# Fitting a minibinder to a glutathione S-transferase family protein

How does a small protein grip a surface that is partly oily and partly charged? Our target, a glutathione S-transferase family protein from a Bdellovibrionales bacterium, presents aromatic and aliphatic side chains alongside arginines, an aspartate and exposed backbone. A binder must cover the greasy parts without stranding polar groups away from water.

The target sequence: MITLYGCTTLRVLKPLIVAEELSIHYEQRYVDLVAGEHRQPAYLAINAQGRIPVLEHEGRFLSESNAIARYMADMTENTLYPRDPWTRGEMEQWIAYFSYHVERNFVNVFFSRVAGPKLFALKTDEGLVNDCLAAIQKEMPYIEGHLAKNDYLCGKDFTLADVIAFCDVLGFEAAKIDLSAYPSFLRWYESIKHRDSVKKHTPELLASPF

The starting binder, 69 residues long: MKVHIVKAKDKEELKKMAEKEPNFNLLEEGIVAVDLELSDEEVDKYIRKVLKEHGFEESEYMIYEIDWY

Predicted starting complex, target first:
Amino acid sequence: MITLYGCTTLRVLKPLIVAEELSIHYEQRYVDLVAGEHRQPAYLAINAQGRIPVLEHEGRFLSESNAIARYMADMTENTLYPRDPWTRGEMEQWIAYFSYHVERNFVNVFFSRVAGPKLFALKTDEGLVNDCLAAIQKEMPYIEGHLAKNDYLCGKDFTLADVIAFCDVLGFEAAKIDLSAYPSFLRWYESIKHRDSVKKHTPELLASPF
Amino acid sequence: MKVHIVKAKDKEELKKMAEKEPNFNLLEEGIVAVDLELSDEEVDKYIRKVLKEHGFEESEYMIYEIDWY
């Protein structure tokens, strides 16, 4: 039995989509971040950093959403998690690219324009937003050029690279990030957005973007 | 990005303080959010200073972080 600790956030969405794509059964254990449950001794015993998500399986605990997604995808043979070392390397190349160069800028704009005001009554930080938007525009031609030639990040197959990258950019529409100049990116995004695995969890996320 | 949360036992006094302090954003009764462009240690010290100025003792509240990403 797999238990996923947390609440539905951009990061927690990653293993949730993997579970749906691969029909993996799991139990969700809600962790109330606003009430500070993640900072209580009981939760810190599970993850000393007090962060979500955490996967529990057979009495063992694993943190980091991308590692959890990999662990779950590695449980069965599938095309989401390729076994060929070269293909796996290409998948890992794209995950690293998005995680290092892309994610923070998208997430910061989404937080500043949407999640922060909605959940924490915060004001939008226009300076931060403008800096992040400029950084996003520097990365988009590379992403667009690749997706103009490929259905998915790793070619014809939908992989963990696409799941993770989609979650990294998911909030761009709600955050009013204008990506209309990038039709191949938008085609890729829309194709993933309409997957059953994604539609199942996206309404909860948008209602409470934790 | 981290948001500092203050949860206080005296919900009414926290609300009154939040009305006077622009950096303390009332989230719900007894809970405020603080987001400043300072280090975690600097934000923590700031929060404790302001709460003391408004008559809160440290036993009356908790400070914790939500690290959303």

Every structure and binding effect here comes from computation, not measurement. Each variant is made from, and compared with, the best design so far, called the template. Swapped residues always belong to the binder, and their contact partners to the target.

## Tyr69His

Q: Tyr69, the binder's last residue, rests against target Arg11. Does Tyr69His affect predicted binding?

A: It doesn't appear to, and the template stays. Histidine keeps the contact and adds hydrogen bonds to Arg11 and Thr9, plus a touch on Val107. Perhaps these bonds only repay the cost of shedding water.

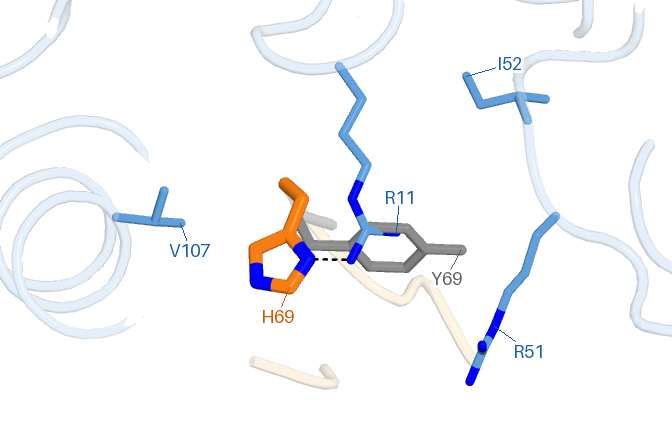
Tyr69His near target Arg11, Arg51 and Val107, with the old side chain gray, the new one orange and target residues blue. In every panel, a dashed line is a polar contact in that particular model; the discussion ignores those that don't recur across predictions.

## Met1Ile + Ile66Glu

Q: Met1 lies against target Asn108 and Phe111, and Ile66 against Leu33, Val34, Phe120 and Phe210. Judge Met1Ile + Ile66Glu: does predicted binding drop?

A: Yes, steeply, and no reliable placement emerges. A carboxylate among oily side chains is the likelier culprit, though the swaps are not separated.

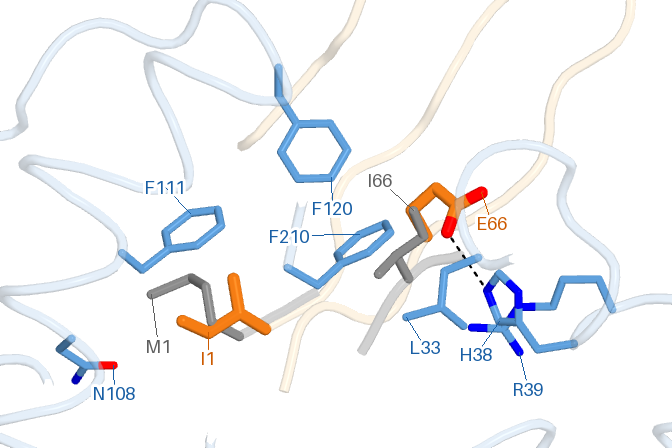
Ile66Glu + Met1Ile, with target Leu33, Phe111, Phe120 and Phe210.

## Met1Phe + Val3Tyr

Q: Met1 and Val3 share target Phe111, and Val3 also meets Phe120. Would Met1Phe + Val3Tyr bind more weakly than the template, or more strongly?

A: Much more weakly, the prediction says, with no settled position. Aromatic rings often pair well, but these may be too bulky here.

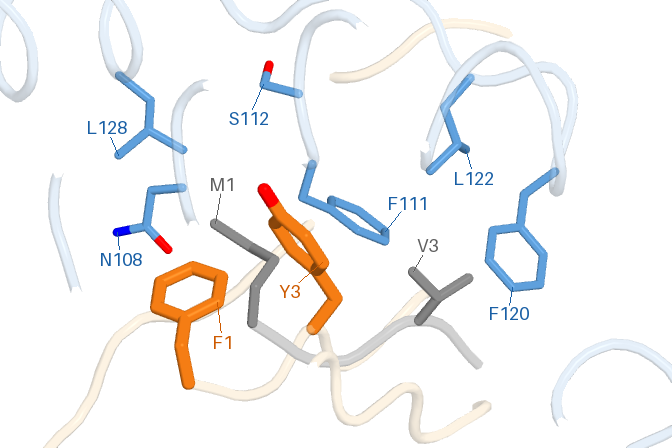
Met1Phe + Val3Tyr, with target Asn108, Phe111 and Phe120.

## Val3Leu + Leu27Glu + Asp67Asn

Q: Val3 and Leu27 both touch target Phe120, while Asp67 forms a salt bridge with Arg51. Tell me whether Val3Leu + Leu27Glu + Asp67Asn affects binding.

A: It seems to: predicted binding weakens greatly, and the binder's location becomes uncertain. Putting charge beside Phe120 and removing it opposite Arg51 could each be costly.

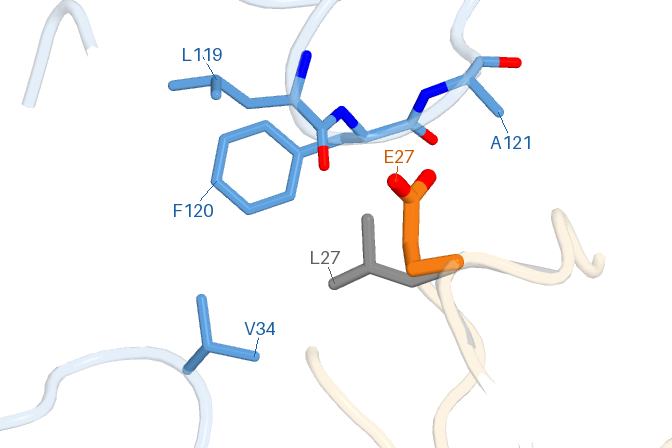
Leu27Glu, overlaid on the template's pose, with target Val34, Leu119 and Phe120.

## Lys7Ile + Glu65Lys

Q: Lys7 grazes target Ala35, and Glu65 hydrogen-bonds through its backbone to His38. With Lys7Ile + Glu65Lys, does predicted binding drop?

A: Yes, it drops, and the docking is unreliable. A backbone bond needs no particular side chain, so the old contacts explain little. Lys65 might repel nearby target Arg39, or losing Lys7 might matter.

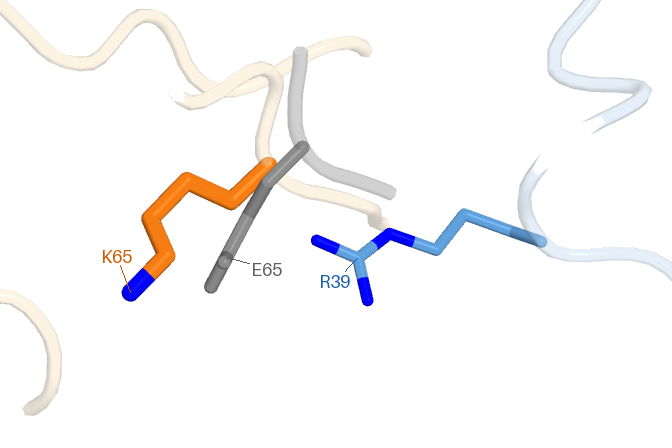
Glu65Lys beside target Arg39.

## Ala33Tyr + Met62Phe

Q: Binder Ala33 sits against target Phe120, and Met62 only brushes Gln40. Would Ala33Tyr + Met62Phe be the weaker binder or the stronger?

A: Far weaker in the model, with no dependable arrangement. Tyrosine plausibly overfills a space that suits a methyl group, although Phe62 may contribute.

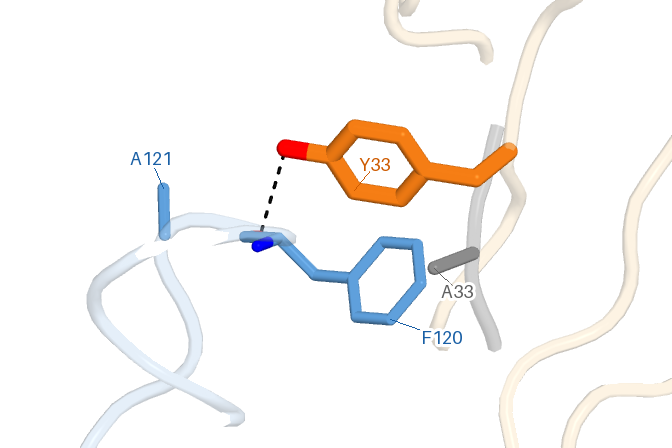
Ala33Tyr, with target Phe120 and Ala121.

## Asp67Gln + Trp68Gln

Q: Asp67 pairs with target Arg51, and Trp68 leans on Phe110 and Phe111. Does Asp67Gln + Trp68Gln make a difference?

A: It seems to: computed binding falls sharply, leaving no trustworthy pose. Glutamine offers neither a negative charge nor a broad aromatic face, and either loss could be responsible.

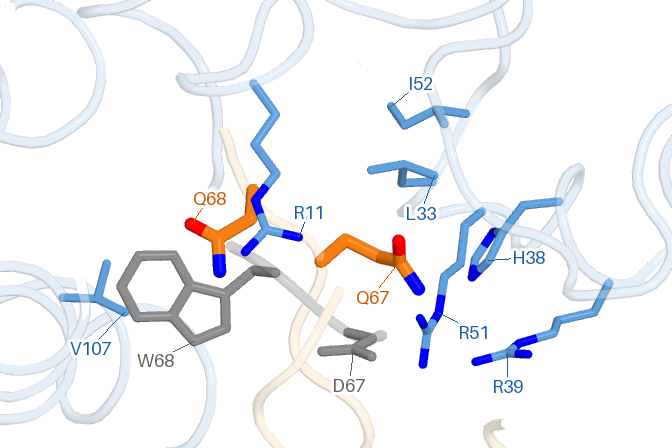
Trp68Gln + Asp67Gln, with target Arg11, Arg51 and Val107.

## Met1Phe + Tyr69Ser

Q: The binder's ends touch target Asn108 and Phe111 through Met1, and Arg11 through Tyr69. Judge Met1Phe + Tyr69Ser: does modelled binding drop?

A: Yes, heavily, and the binder finds no clear seat. Phe1 has now appeared twice with this result, which casts suspicion on it, but serine may also be too short to cover Arg11.

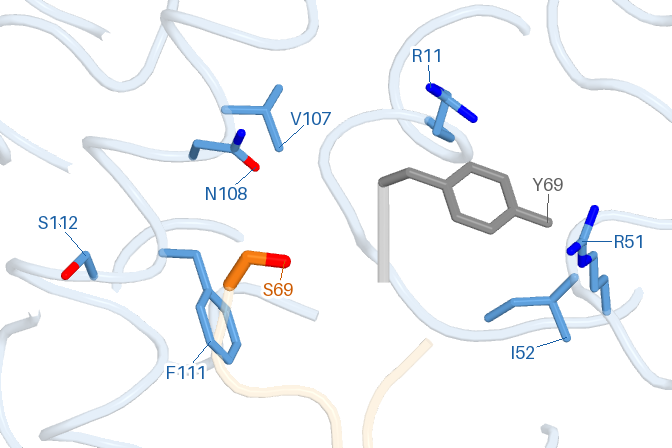
Tyr69Ser, overlaid on the template's pose, with target Arg11, Arg51 and Val107.

## Val3Met + Ala33Val + Tyr64Gln

Q: Binder Val3 and Ala33 adjoin target Phe120. Tyr64 lies along the stretch from Val34 to Arg39, hydrogen-bonding to the backbone of Val34 and Gly36. Would Val3Met + Ala33Val + Tyr64Gln bind more weakly or more strongly?

A: Much more weakly, by prediction, with the complex poorly defined. Losing the tyrosine probably removes both packing and polar anchoring, while the other swaps may crowd Phe120.

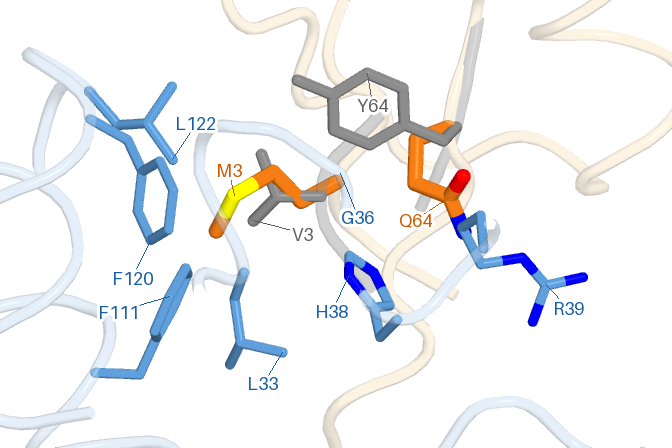
Tyr64Gln + Val3Met, overlaid on the template's pose, with target His38, Arg39, Phe111 and Phe120.

## Glu65Gln

Q: Glu65 reaches target His38 through its backbone. Tell me whether Glu65Gln affects binding.

A: It doesn't appear to: the prediction is about level, so Glu65 stays. Glutamine makes the same backbone bond, suggesting that the negative charge is dispensable.

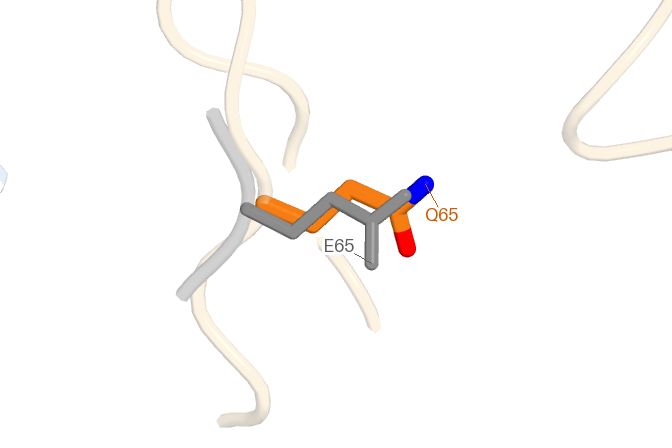
Glu65Gln, with no target residue close enough to draw.

## Met1Pro + Glu37Lys + Tyr69His

Q: Met1 touches target Asn108 and Phe111, Glu37 sits near the like-charged Asp125, and Tyr69 meets Arg11. With Met1Pro + Glu37Lys + Tyr69His, does predicted binding drop?

A: No, it climbs, and this becomes the template. Pro1 nestles against Val107 and Phe111, Lys37 forms a salt bridge with Asp125, and the His69 backbone bonds to Thr9, Leu10 and Arg11. Turning repulsion into attraction is an appealing explanation. Tyr69His alone is neutral, but we cannot apportion the gain within this combination.

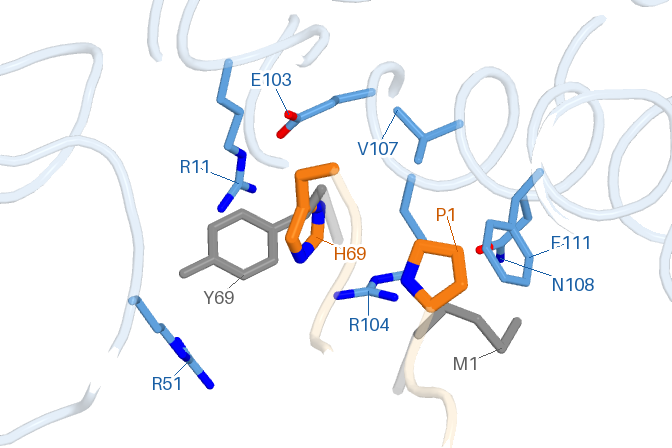
Tyr69His + Met1Pro, with target Arg11, Val107, Asn108 and Phe111.

## Pro1Met + Glu65Gly + His69Asn

Q: Pro1 contacts target Val107 and Phe111, Glu65 bonds to His38, and His69 to Thr9, Leu10 and Arg11. Would Pro1Met + Glu65Gly + His69Asn bind more weakly or more strongly?

A: More weakly, the model suggests. Met1 retains only Phe111, and Asn69 touches Arg11 and Val107 without the hydrogen bonds. Gly65 keeps its backbone bond but may loosen the strand. Any of these could contribute.

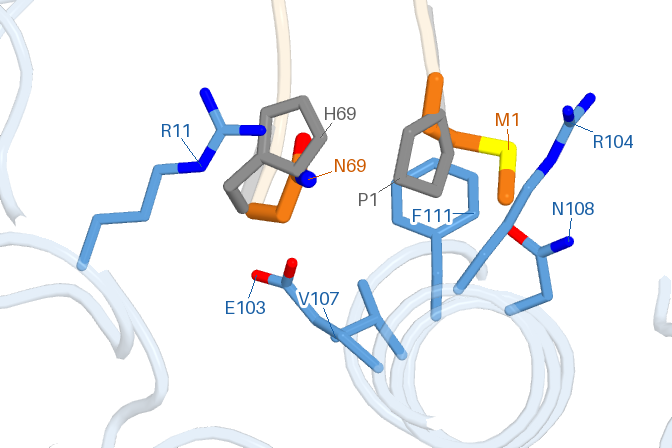
His69Asn + Pro1Met, with target Arg11, Val107 and Phe111.

## Leu26Asn + Asp35Phe

Q: Leu26 skims target Ala121, and Asp35, in a binder loop, rests on Leu122. Does Leu26Asn + Asp35Phe affect binding?

A: It seems to: predicted binding is much weaker, with no convincing placement. Phenylalanine beside leucine sounds favorable, so the contacts give no clear explanation. Either swap might disturb the binder's own shape.

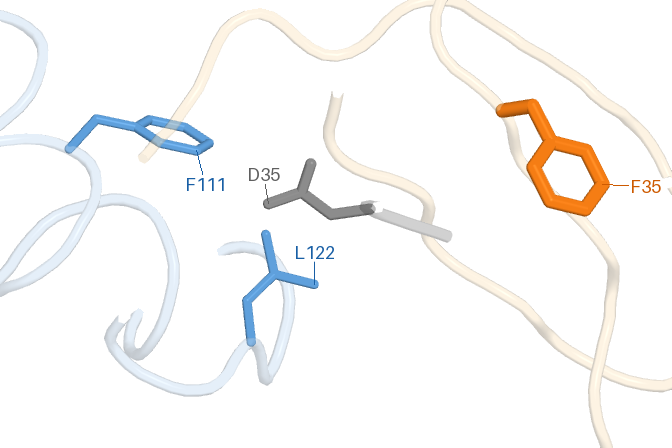
Asp35Phe, overlaid on the template's pose, with target Phe111 and Leu122.

## Glu28Lys

Q: Glu28 makes only glancing contact with target Val34. Judge Glu28Lys: does predicted binding drop?

A: No, it holds steady, and the template is unchanged. Lysine merely brushes Asp32 and Val34, apparently too lightly for the charge reversal to count.

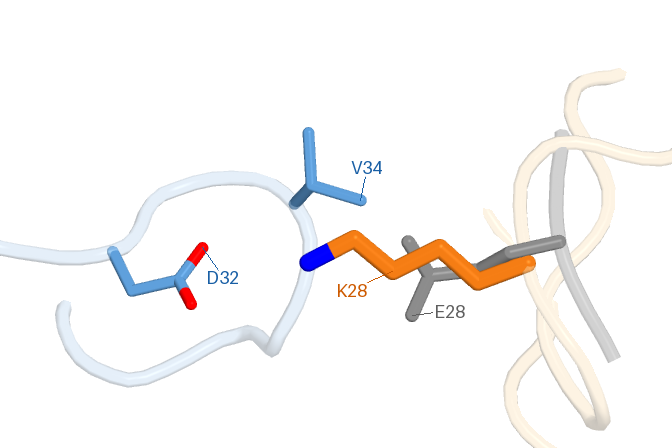
Glu28Lys, with target Asp32 and Val34.

## Ile5Met + Met17Leu

Q: Ile5 touches target Phe120, while Met17, in a binder helix, has no lasting target contact. Would Ile5Met + Met17Leu bind more weakly or more strongly?

A: More strongly, by prediction, and both swaps carry forward. Met5 stays on Phe120, and Leu17 remains off the interface. Elsewhere, Val3 gains Leu122, Asp35 bonds to the Lys123 backbone, and Lys37 rests against Asp125, while Ile66 loses Val34. The binder seems to reseat, through methionine's flexibility, altered internal packing, or both.

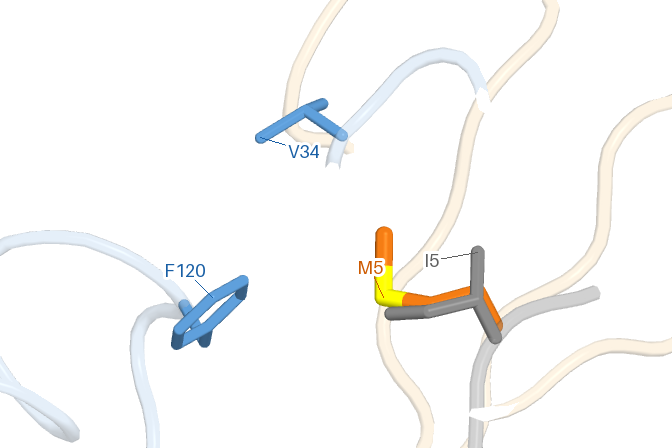
Ile5Met, with target Val34 and Phe120.

## Glu28Lys with Met5 and Leu17 present

Q: In this template, Glu28 has no persistent partner on the target. Tell me whether Glu28Lys affects binding now.

A: It seems to: predicted binding improves, giving a new template. Lys28 only grazes Val34 and Phe210, while Trp68 gains Thr9 and Leu205. The lysine's own contacts hardly explain this. Since the same swap is neutral in the earlier template, its value probably depends on context.

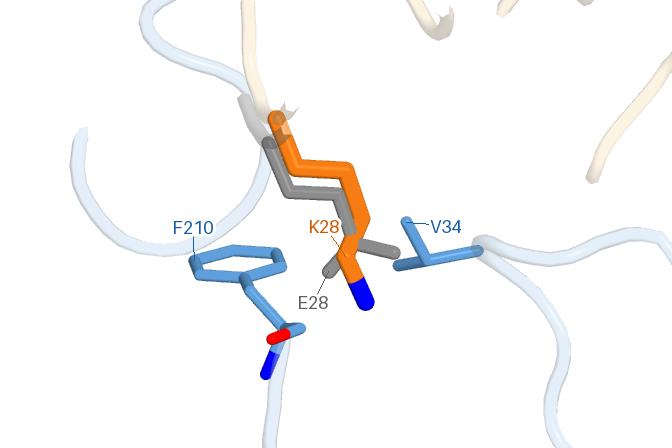
Glu28Lys, with target Val34 and Phe210.

## Pro1Ile + Lys28Arg + Ile31Arg

Q: Pro1 meets target Val107 and Phe111, Lys28 skims Val34 and Phe210, and Ile31 lies against Val34. With Pro1Ile + Lys28Arg + Ile31Arg, does predicted binding drop?

A: Yes, sharply, and no reliable pose remains. Arg31 may push a bulky charge against an oily valine, though Ile1 also features in an earlier large loss.

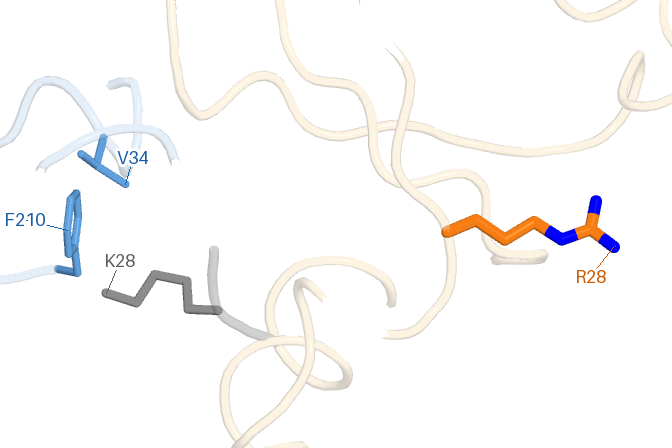
Lys28Arg, overlaid on the template's pose, with target Val34 and Phe210.

## What this target wants

The best design carries Met1Pro + Ile5Met + Met17Leu + Glu28Lys + Glu37Lys + Tyr69His. It is predicted to bind far better than the start, with a confidently modelled interface.

Its sequence: PKVHMVKAKDKEELKKLAEKEPNFNLLKEGIVAVDLKLSDEEVDKYIRKVLKEHGFEESEYMIYEIDWH

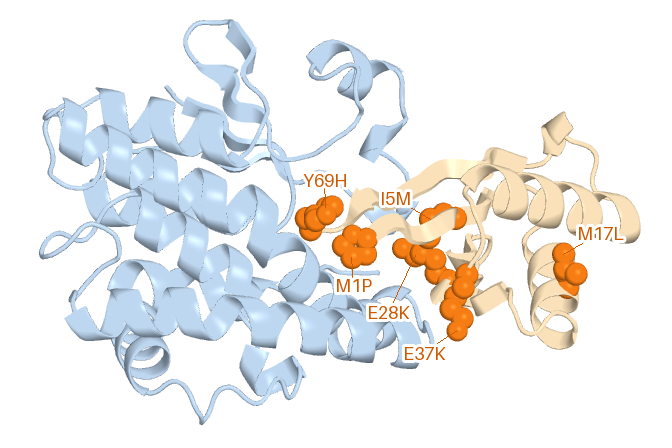
The final complex, with the target pale blue, the binder pale orange and side chains that differ from the start as orange spheres.

The predictions favor a closely fitted nonpolar center. Binder Val3, Met5, Leu27, Ala33 and Ile66 gather around target Phe120, Pro1 meets Val107 and Phe111, and Ile31 covers Val34. Large aromatics suit binder positions 64 and 68: tyrosine follows the target backbone near Val34, and tryptophan fills the space by Phe110, Phe111 and Phe120.

At the rim, they favor complementary polar groups: binder Asp67 opposite target Arg51, Lys37 near Asp125, Asp35 at the Lys123 backbone, and His69 bonding backbone to backbone with Leu10 and Arg11. Binder position 65 accepts glutamate or glutamine, and lysine at 28 helps in one context.

They disfavor charge at binder positions 27, 31 and 66, extra bulk at 3 and 33, phenylalanine or isoleucine at 1, and loss of Tyr64, Asp67 or Trp68. These cautions all come from combined swaps, so each remains an inference.